The target is a reactive intermediate/imine deaminase from Paenibacillaceae. The site is a mostly helical surface with adjoining loops, where nonpolar side chains lie among small polar and acidic ones.

Target sequence: MTMEIKYGMDELPFAASSQSDSLLFVSGQGGTDPITGKITADDLEGQTILTLENITIILSQSGLTLEDIVKVNIYLKNRSDYEQFNRIYADIIPRPYPARTLIYCDLNFDLLVEIDVIAKLRK

Starting minibinder, 93 residues: GRERRNQLVTGVALRVFRRLRRVESSLASRYSRVLIRLLNRFVRLTAEDAPLEDYARAIEESLEELARFDGPDPELIAAAREEFAEFIEELAR

In silico complex, binder last:
Amino acid sequence: MTMEIKYGMDELPFAASSQSDSLLFVSGQGGTDPITGKITADDLEGQTILTLENITIILSQSGLTLEDIVKVNIYLKNRSDYEQFNRIYADIIPRPYPARTLIYCDLNFDLLVEIDVIAKLRK
Amino acid sequence: GRERRNQLVTGVALRVFRRLRRVESSLASRYSRVLIRLLNRFVRLTAEDAPLEDYARAIEESLEELARFDGPDPELIAAAREEFAEFIEELAR
């Protein structure tokens, strides 16, 4: 089930996820409603949780859970959100923690956080 | 089979998470944490070819956890229970 978000385009030029051998690559997710594409939270906590919900849903389509993640890439808009982000992340991402990269950058729309993951397919 | 069950799991998750987005934000955050864990549990139960009883037990445990939070939202809990009841019926087919 692929959700299409139209921002003045008929179709976005990327998949929600892509598989190569034993790995699943999940496109960057934000705190958006997967049907309407609208951002539905104004603060970091709400957006982070929605982002992780969206990732969890995509993984479930391939029979995977958050435990199957081997790499996380995090894009935060504001340096001041680092501590709060880590608390929310640690509460949701299961141990043992995957490898992680976090950078600060501008994001599309009014996003405060974007996350992409790589997961290992189960045998 | 397993693919059909994964599709049903994804479907109920979408419906329940969308209902959460209509709830007061502080409670919604705590509820989402519980329901993310439940979704992960459903995925594992599907991979294990678990019986329907295991799904139902996981659902009840999660709904009980939601009810124990300070200031619970009984309308949301009832709505989630309804969605999960339909999910169980679909799994049984």
């Amino acid at each position: 089930m692929t959700m299409e978000i139209k921002y003045g385009m008929d179709e976005l030029p990327f998949a929600a996820s892509s598989q190569s051998d034993s790995l699943l690559f999940v496109s960057g997710q934000g705190g958006t409603d997967p049907i309407t594409g609208k951002i539905t939270a104004d603060d970091l906590e709400g957006q982070t949780i929605l982002t992780l919900e969206n990732i969890t849903i995509i993984l479930s389509q391939s029979g995977l859970t958050l435990e199957d993640i081997v790499k996380v890439n995090i894009y935060l808009k504001n340096r001041s959100d680092y501590e709060q982000f880590n608390r929310i992340y640690a509460d949701i991402i299961p141990r043992p923690y995957p490898a992680r990269t976090l950078i600060y950058c501008d994001l599309n729309f009014d996003l405060l956080v974007e996350i992409d993951v790589i997961a290992k397919l189960r045998k | 089979g397993r693919e059909r069950r994964n599709q049903l799991v994804t479907g109920v998750a979408l419906r329940v998470f969308r209902r959460l987005r209509r709830v007061e934000s502080s409670l919604a955050s705590r509820y989402s944490r519980v329901l993310i864990r439940l979704l992960n549990r459903f995925v594992r139960l599907t991979a294990e070819d678990a019986p329907l009883e295991d799904y139902a037990r996981a659902i009840e445990e999660s709904l009980e956890e939601l009810a124990r939070f300070d200031g619970p939202d009984p309308e949301l809990i009832a709505a989630a229970r309804e969605e999960f009841a339909e999910f169980i019926e679909e799994l049984a087919r």

The binder's first two helices lie against the target helix that carries E53, T56, I57, S60 and Q61. All structures and binding outcomes here are computed rather than measured. Each round makes a mutation in the binder and compares it with the parent sequence, the best design up to that point.

Round 1 is L39D, in the second helix, where the leucine rests against target T56 and I57. Predicted affinity decreases sharply, and the parent sequence stays. The aspartate finds no lasting partner, and the first helix's contacts rearrange, with binder F17 losing target E53 and I57. The likely cost is placing a charge, with nothing to pair with, where a nonpolar side chain covered the target.

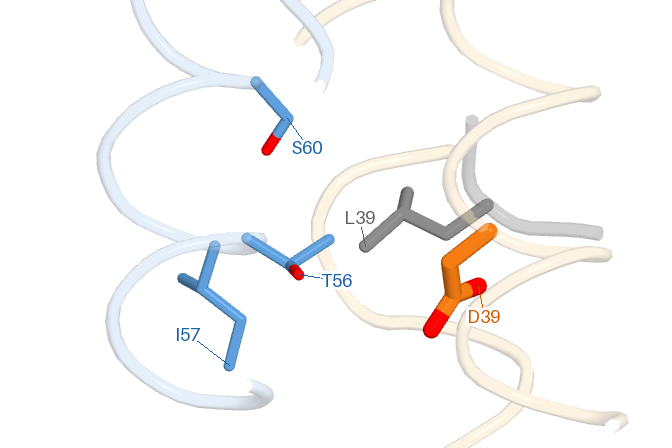
L39D beside target T56, I57 and S60, with the old side chain in gray, the new one in orange and target residues in blue. Dashes in these pictures mark polar contacts in a single prediction; a bond that most other predictions lack is treated as absent in the text.

Round 2 tests T10N in the first helix. The threonine hydrogen-bonds to target S60 and leans on Q61. The predicted effect is neutral, so the mutation is not kept. Asparagine preserves both contacts and adds a hydrogen bond to the backbone of target I57, while binder S29 loses its bond to target E45. The gain and loss may offset each other.

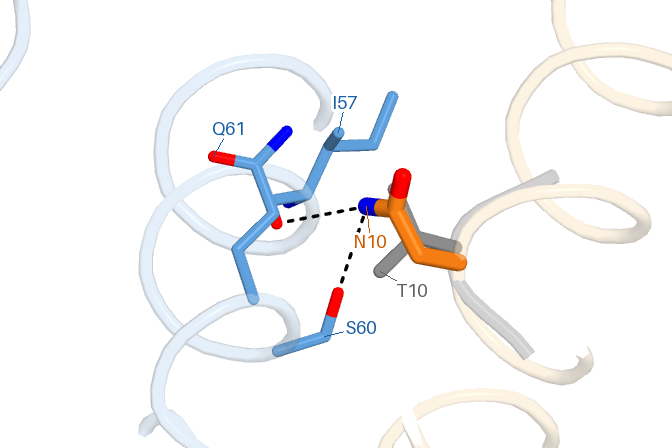
T10N with target I57, S60 and Q61.

In round 3, L20Y replaces a first-helix leucine that only grazes target E53. Predicted affinity is about the same, and leucine stays. The tyrosine makes no persistent contact, which suggests that this position is too peripheral for a larger ring to matter.

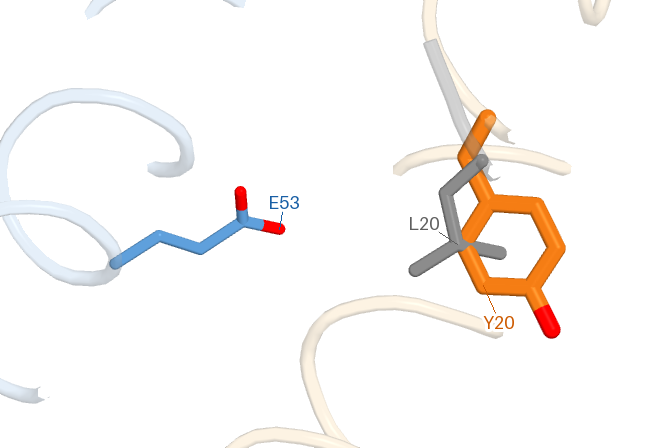
L20Y near target E53.

Round 4 reverses a charge in the second helix with R44E. The arginine forms a salt bridge with target E67. The mutation is predicted to improve binding and joins the parent sequence. Glutamate sits against target T65 and pairs with target R122, although it also lies near the like charge of E67. The target offers both charges here, and the new pairing and packing apparently outweigh the repulsion and the lost bridge.

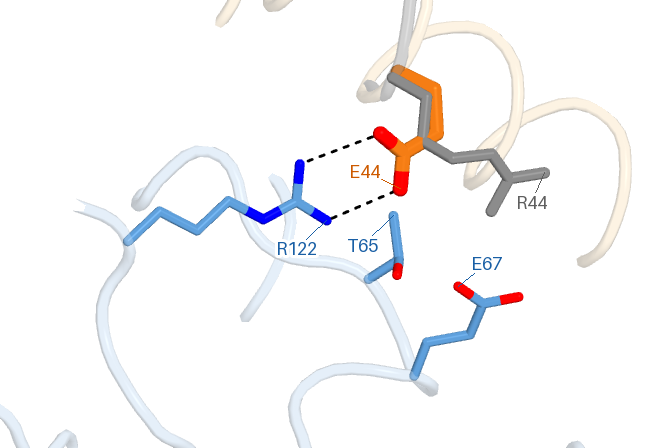
R44E among target T65, E67 and R122.

Round 5 is A13R, at a first-helix alanine in marginal contact with target I57. The variant is expected to be a much weaker binder and is dropped. Its placement on the target is too uncertain for new contacts to be described. One possibility is that a long, charged side chain cannot fit where the helix passes close to the target.

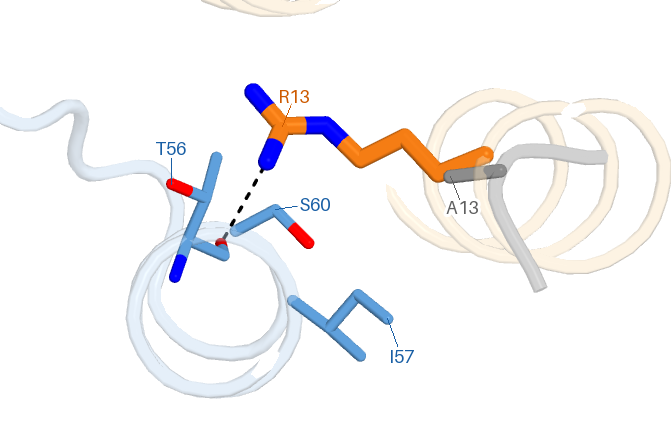
A13R with target T56, I57 and S60.

Round 6 makes L39V. In the current parent sequence, the leucine touches target T56, I57 and S60. Predicted affinity increases, and the mutation is carried forward alongside R44E. Of those partners valine keeps only T56, while binder L14 gains a contact with target M3. A smaller side chain that is still nonpolar may let the helices settle better, even though it touches less of the target itself.

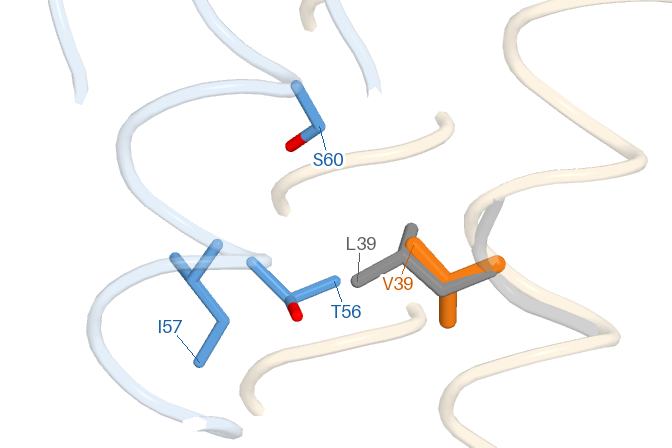
L39V against target T56, I57 and S60.

Round 7 moves to a binder loop with D70P, where the aspartate has no regular contact with the target. The mutation is computed to be neutral and is left out. Proline makes no such contact either, so any stiffening of the loop probably happens too far away to affect the interface.

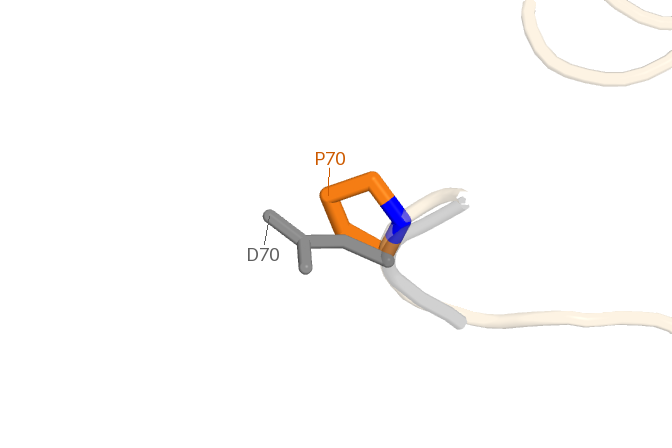
D70P, with no target residue near enough to be drawn.

In round 8, Q7R changes a first-helix glutamine that just brushes target M1. Predicted binding hardly moves, and glutamine is retained. The arginine has no consistent partner on the target and presumably leaves its charge in solvent.

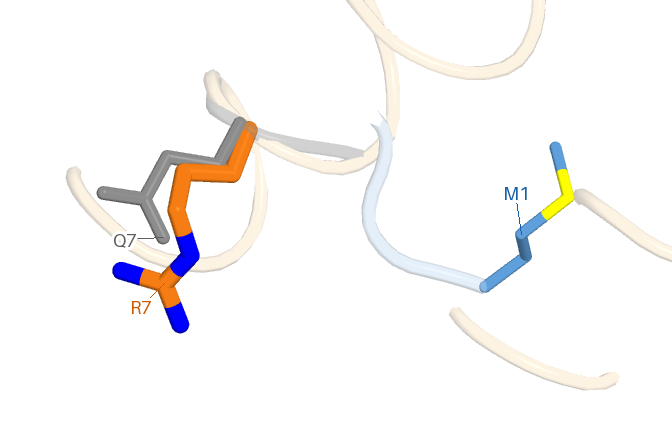
Q7R near target M1.

Round 9 tests G11W, at a first-helix glycine that does not steadily engage the target. The variant is expected to bind about as well as the parent sequence, which stands. Tryptophan reaches target M3, but that residue lies in a loop near the chain's end and may be too mobile to give useful support.

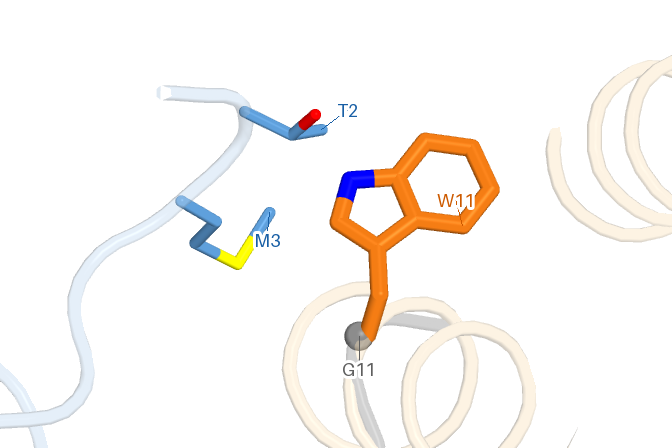
G11W with target T2 and M3.

Round 10 is V43M, in the second helix. The valine nestles among target S60, G63, L64 and T65, where a helix turns into a loop. The predicted effect is strongly negative, and valine stays. Methionine loses target L64, and binder T10 loses a hydrogen bond to the backbone of target Q61. New hydrogen bonds, from binder N40 to the backbone of target L66 and from binder E44 to target T65, do not compensate. The niche seems to suit a compact, branched side chain, with a longer one shifting the surrounding interface.

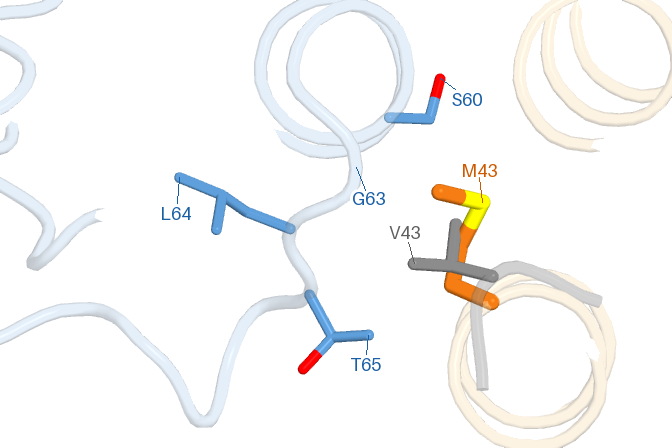
V43M among target S60, G63, L64 and T65.

Round 11 makes T10A. The threonine now touches target M3 and Q61, and hydrogen-bonds to S60 and the Q61 backbone. The mutation is computed to be favorable, and the parent sequence becomes T10A+L39V+R44E. Alanine keeps only the packing against target Q61, and binder L14 loses target M3. However, binder N6 now rests on Q61, and binder Q7 bonds to its backbone. The small side chain may let this end of the helix sit closer. Together with the neutral T10N, this suggests that hydrogen bonds from position 10 bring little net benefit.

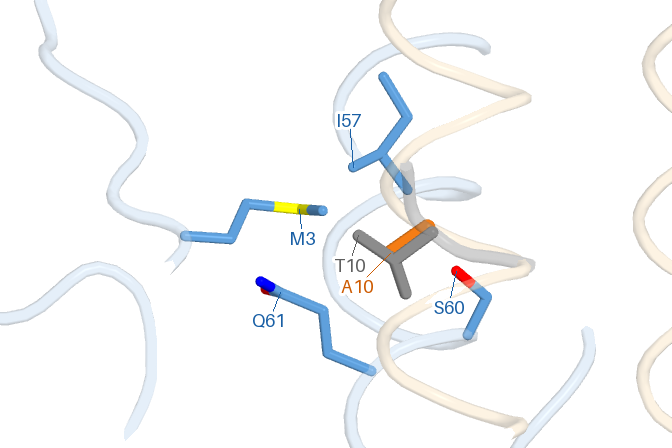
T10A with target M3, I57, S60 and Q61.

In round 12, V39Q replaces the valine that lies against target T56. This is predicted to impair binding and is not adopted. Glutamine still touches T56 and adds a hydrogen bond to target S60, but that bond probably does not repay the cost of taking an amide out of water. As with aspartate, a polar group appears poorly suited to this position.

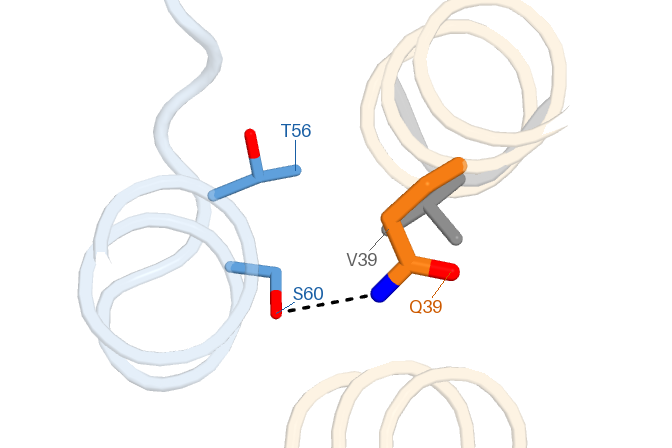
V39Q beside target T56 and S60.

Round 13 is N40S, at a second-helix asparagine in contact with target T65. Predicted affinity holds roughly level, and asparagine remains. Serine also touches T65, although binder E44 no longer does. A smaller polar residue seems able to do much the same job.

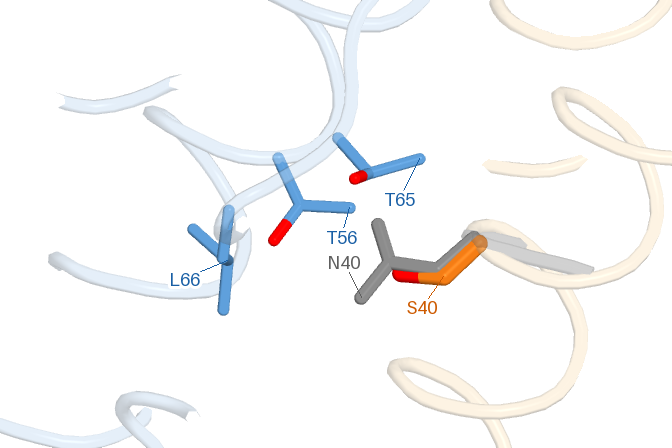
N40S with target T56, T65 and L66.

Round 14 shortens an acidic side chain with E44D. The glutamate touches target T65, pairs with R122 and lies near E67. No clear change in binding is predicted, so glutamate is kept. Aspartate preserves the salt bridge and stays close to E67 but gives up T65, and binder R18 loses its packing against target D33. This points to the charge pairing with R122, more than side-chain length, as what matters at position 44.

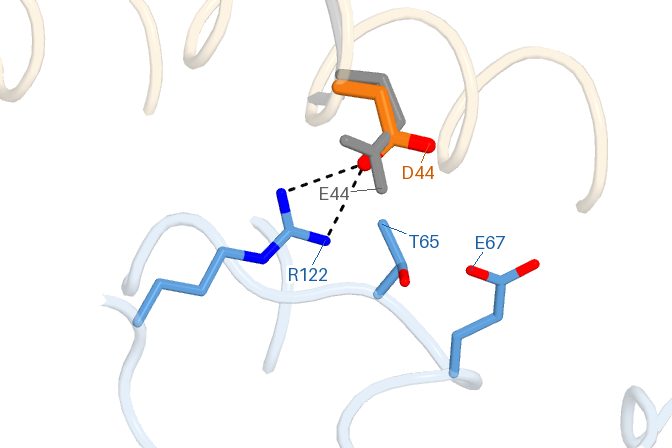
E44D among target T65, E67 and R122.

Round 15 tests R33K in the second helix. The arginine forms salt bridges with target E45 and D91 and lies along D91 and I92. The computed effect is negligible, and the parent sequence is unchanged. Lysine holds on to D91 and I92 but not E45, and binder Q7 loses its bond to the backbone of target Q61. A positive charge on a long aliphatic stem appears to be sufficient here.

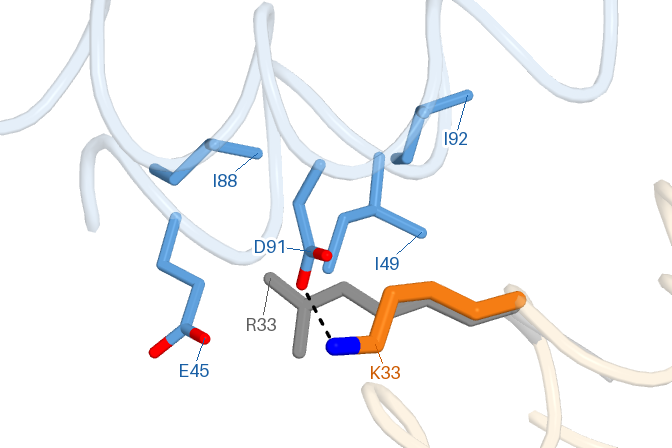
R33K with target E45, I49, I88, D91 and I92.

In round 16, I36T alters a second-helix isoleucine that presses against target E53. Predicted affinity decreases, and isoleucine stays. Threonine only skims target E53, T56 and L66. Binder R21 also loses contact with target T40, and binder R33 with target I92. The smaller, more polar side chain probably underfills the middle of the interface and loosens the packing nearby.

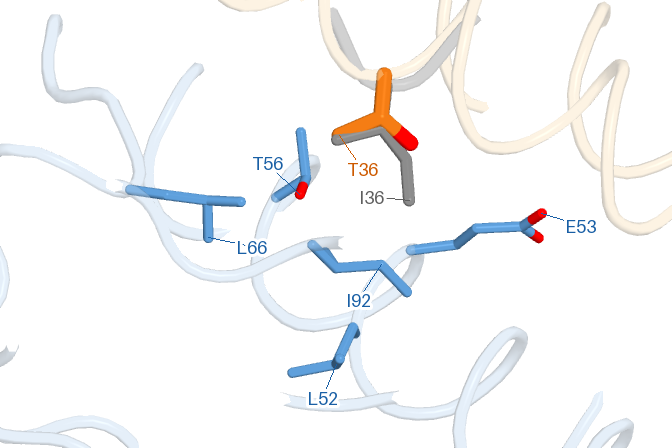
I36T with target L52, E53, T56, L66 and I92.

Round 17 is N40I, at the asparagine that rests on target T65. The mutation is computed to be unfavorable and is discarded. Isoleucine touches target T65 and L66, and binder L14 picks up target I5, while binder E44 loses T65. The contacts do not explain the outcome, since the neutral N40S causes the same loss. A bulky, branched, nonpolar residue may fit this spot less well than a small polar one.

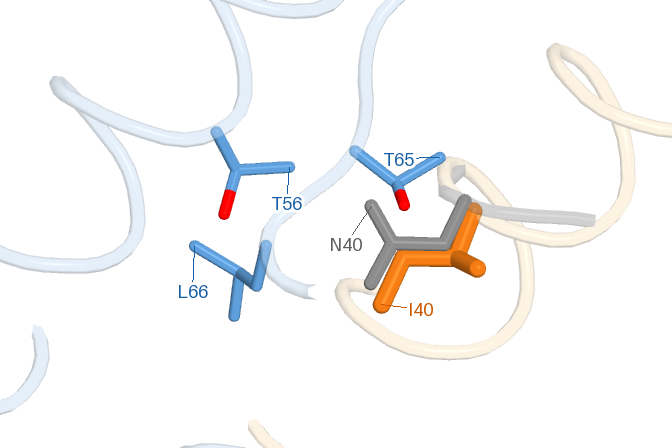
N40I with target T56, T65 and L66.

The best design of the series is T10A+L39V+R44E, which is expected to be a much stronger binder than the starting design.

Final sequence: GRERRNQLVAGVALRVFRRLRRVESSLASRYSRVLIRLVNRFVELTAEDAPLEDYARAIEESLEELARFDGPDPELIAAAREEFAEFIEELAR

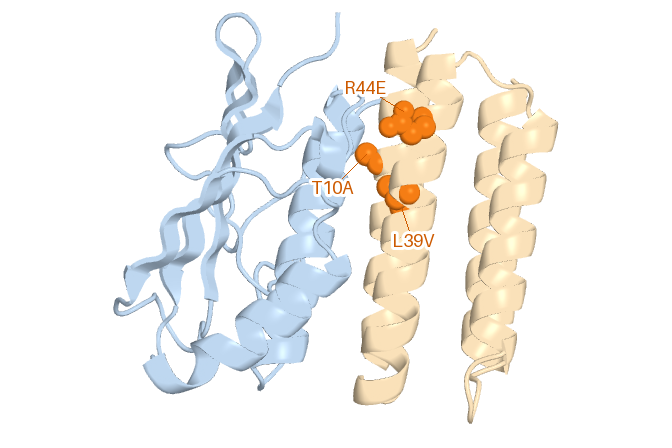
The whole final complex, with the target in pale blue, the binder in pale orange and the side chains of T10A+L39V+R44E as orange spheres.

Against this target, the predictions favor a second helix with closely sized nonpolar side chains: I36 against target E53, V39 on target T56, and V43 in the niche formed by target S60, G63, L64 and T65. On the first helix they favor alanine at position 10, with binder N6 and Q7 engaging target Q61, and keeping the alanine at 13. Binder L14 and F17 cover target I57, binder R18 and R21 pair with target D33 and E53, and binder S29 and S32 hydrogen-bond to target E45 and E53, though no mutation tests these positions.

Around that core, the predictions favor an acidic residue at binder position 44, facing target R122. They accept arginine or lysine at 33, facing target D91, and asparagine or serine at 40, beside target T65. They disfavor charged or polar residues at 39, a long side chain at 43, a large charged one at 13, a smaller polar one at 36 and a bulky nonpolar one at 40. The mutations tried at 7, 11, 20 and 70 make little difference. Overall, predicted affinity seems to depend more on matching size and polarity to each spot than on adding contacts.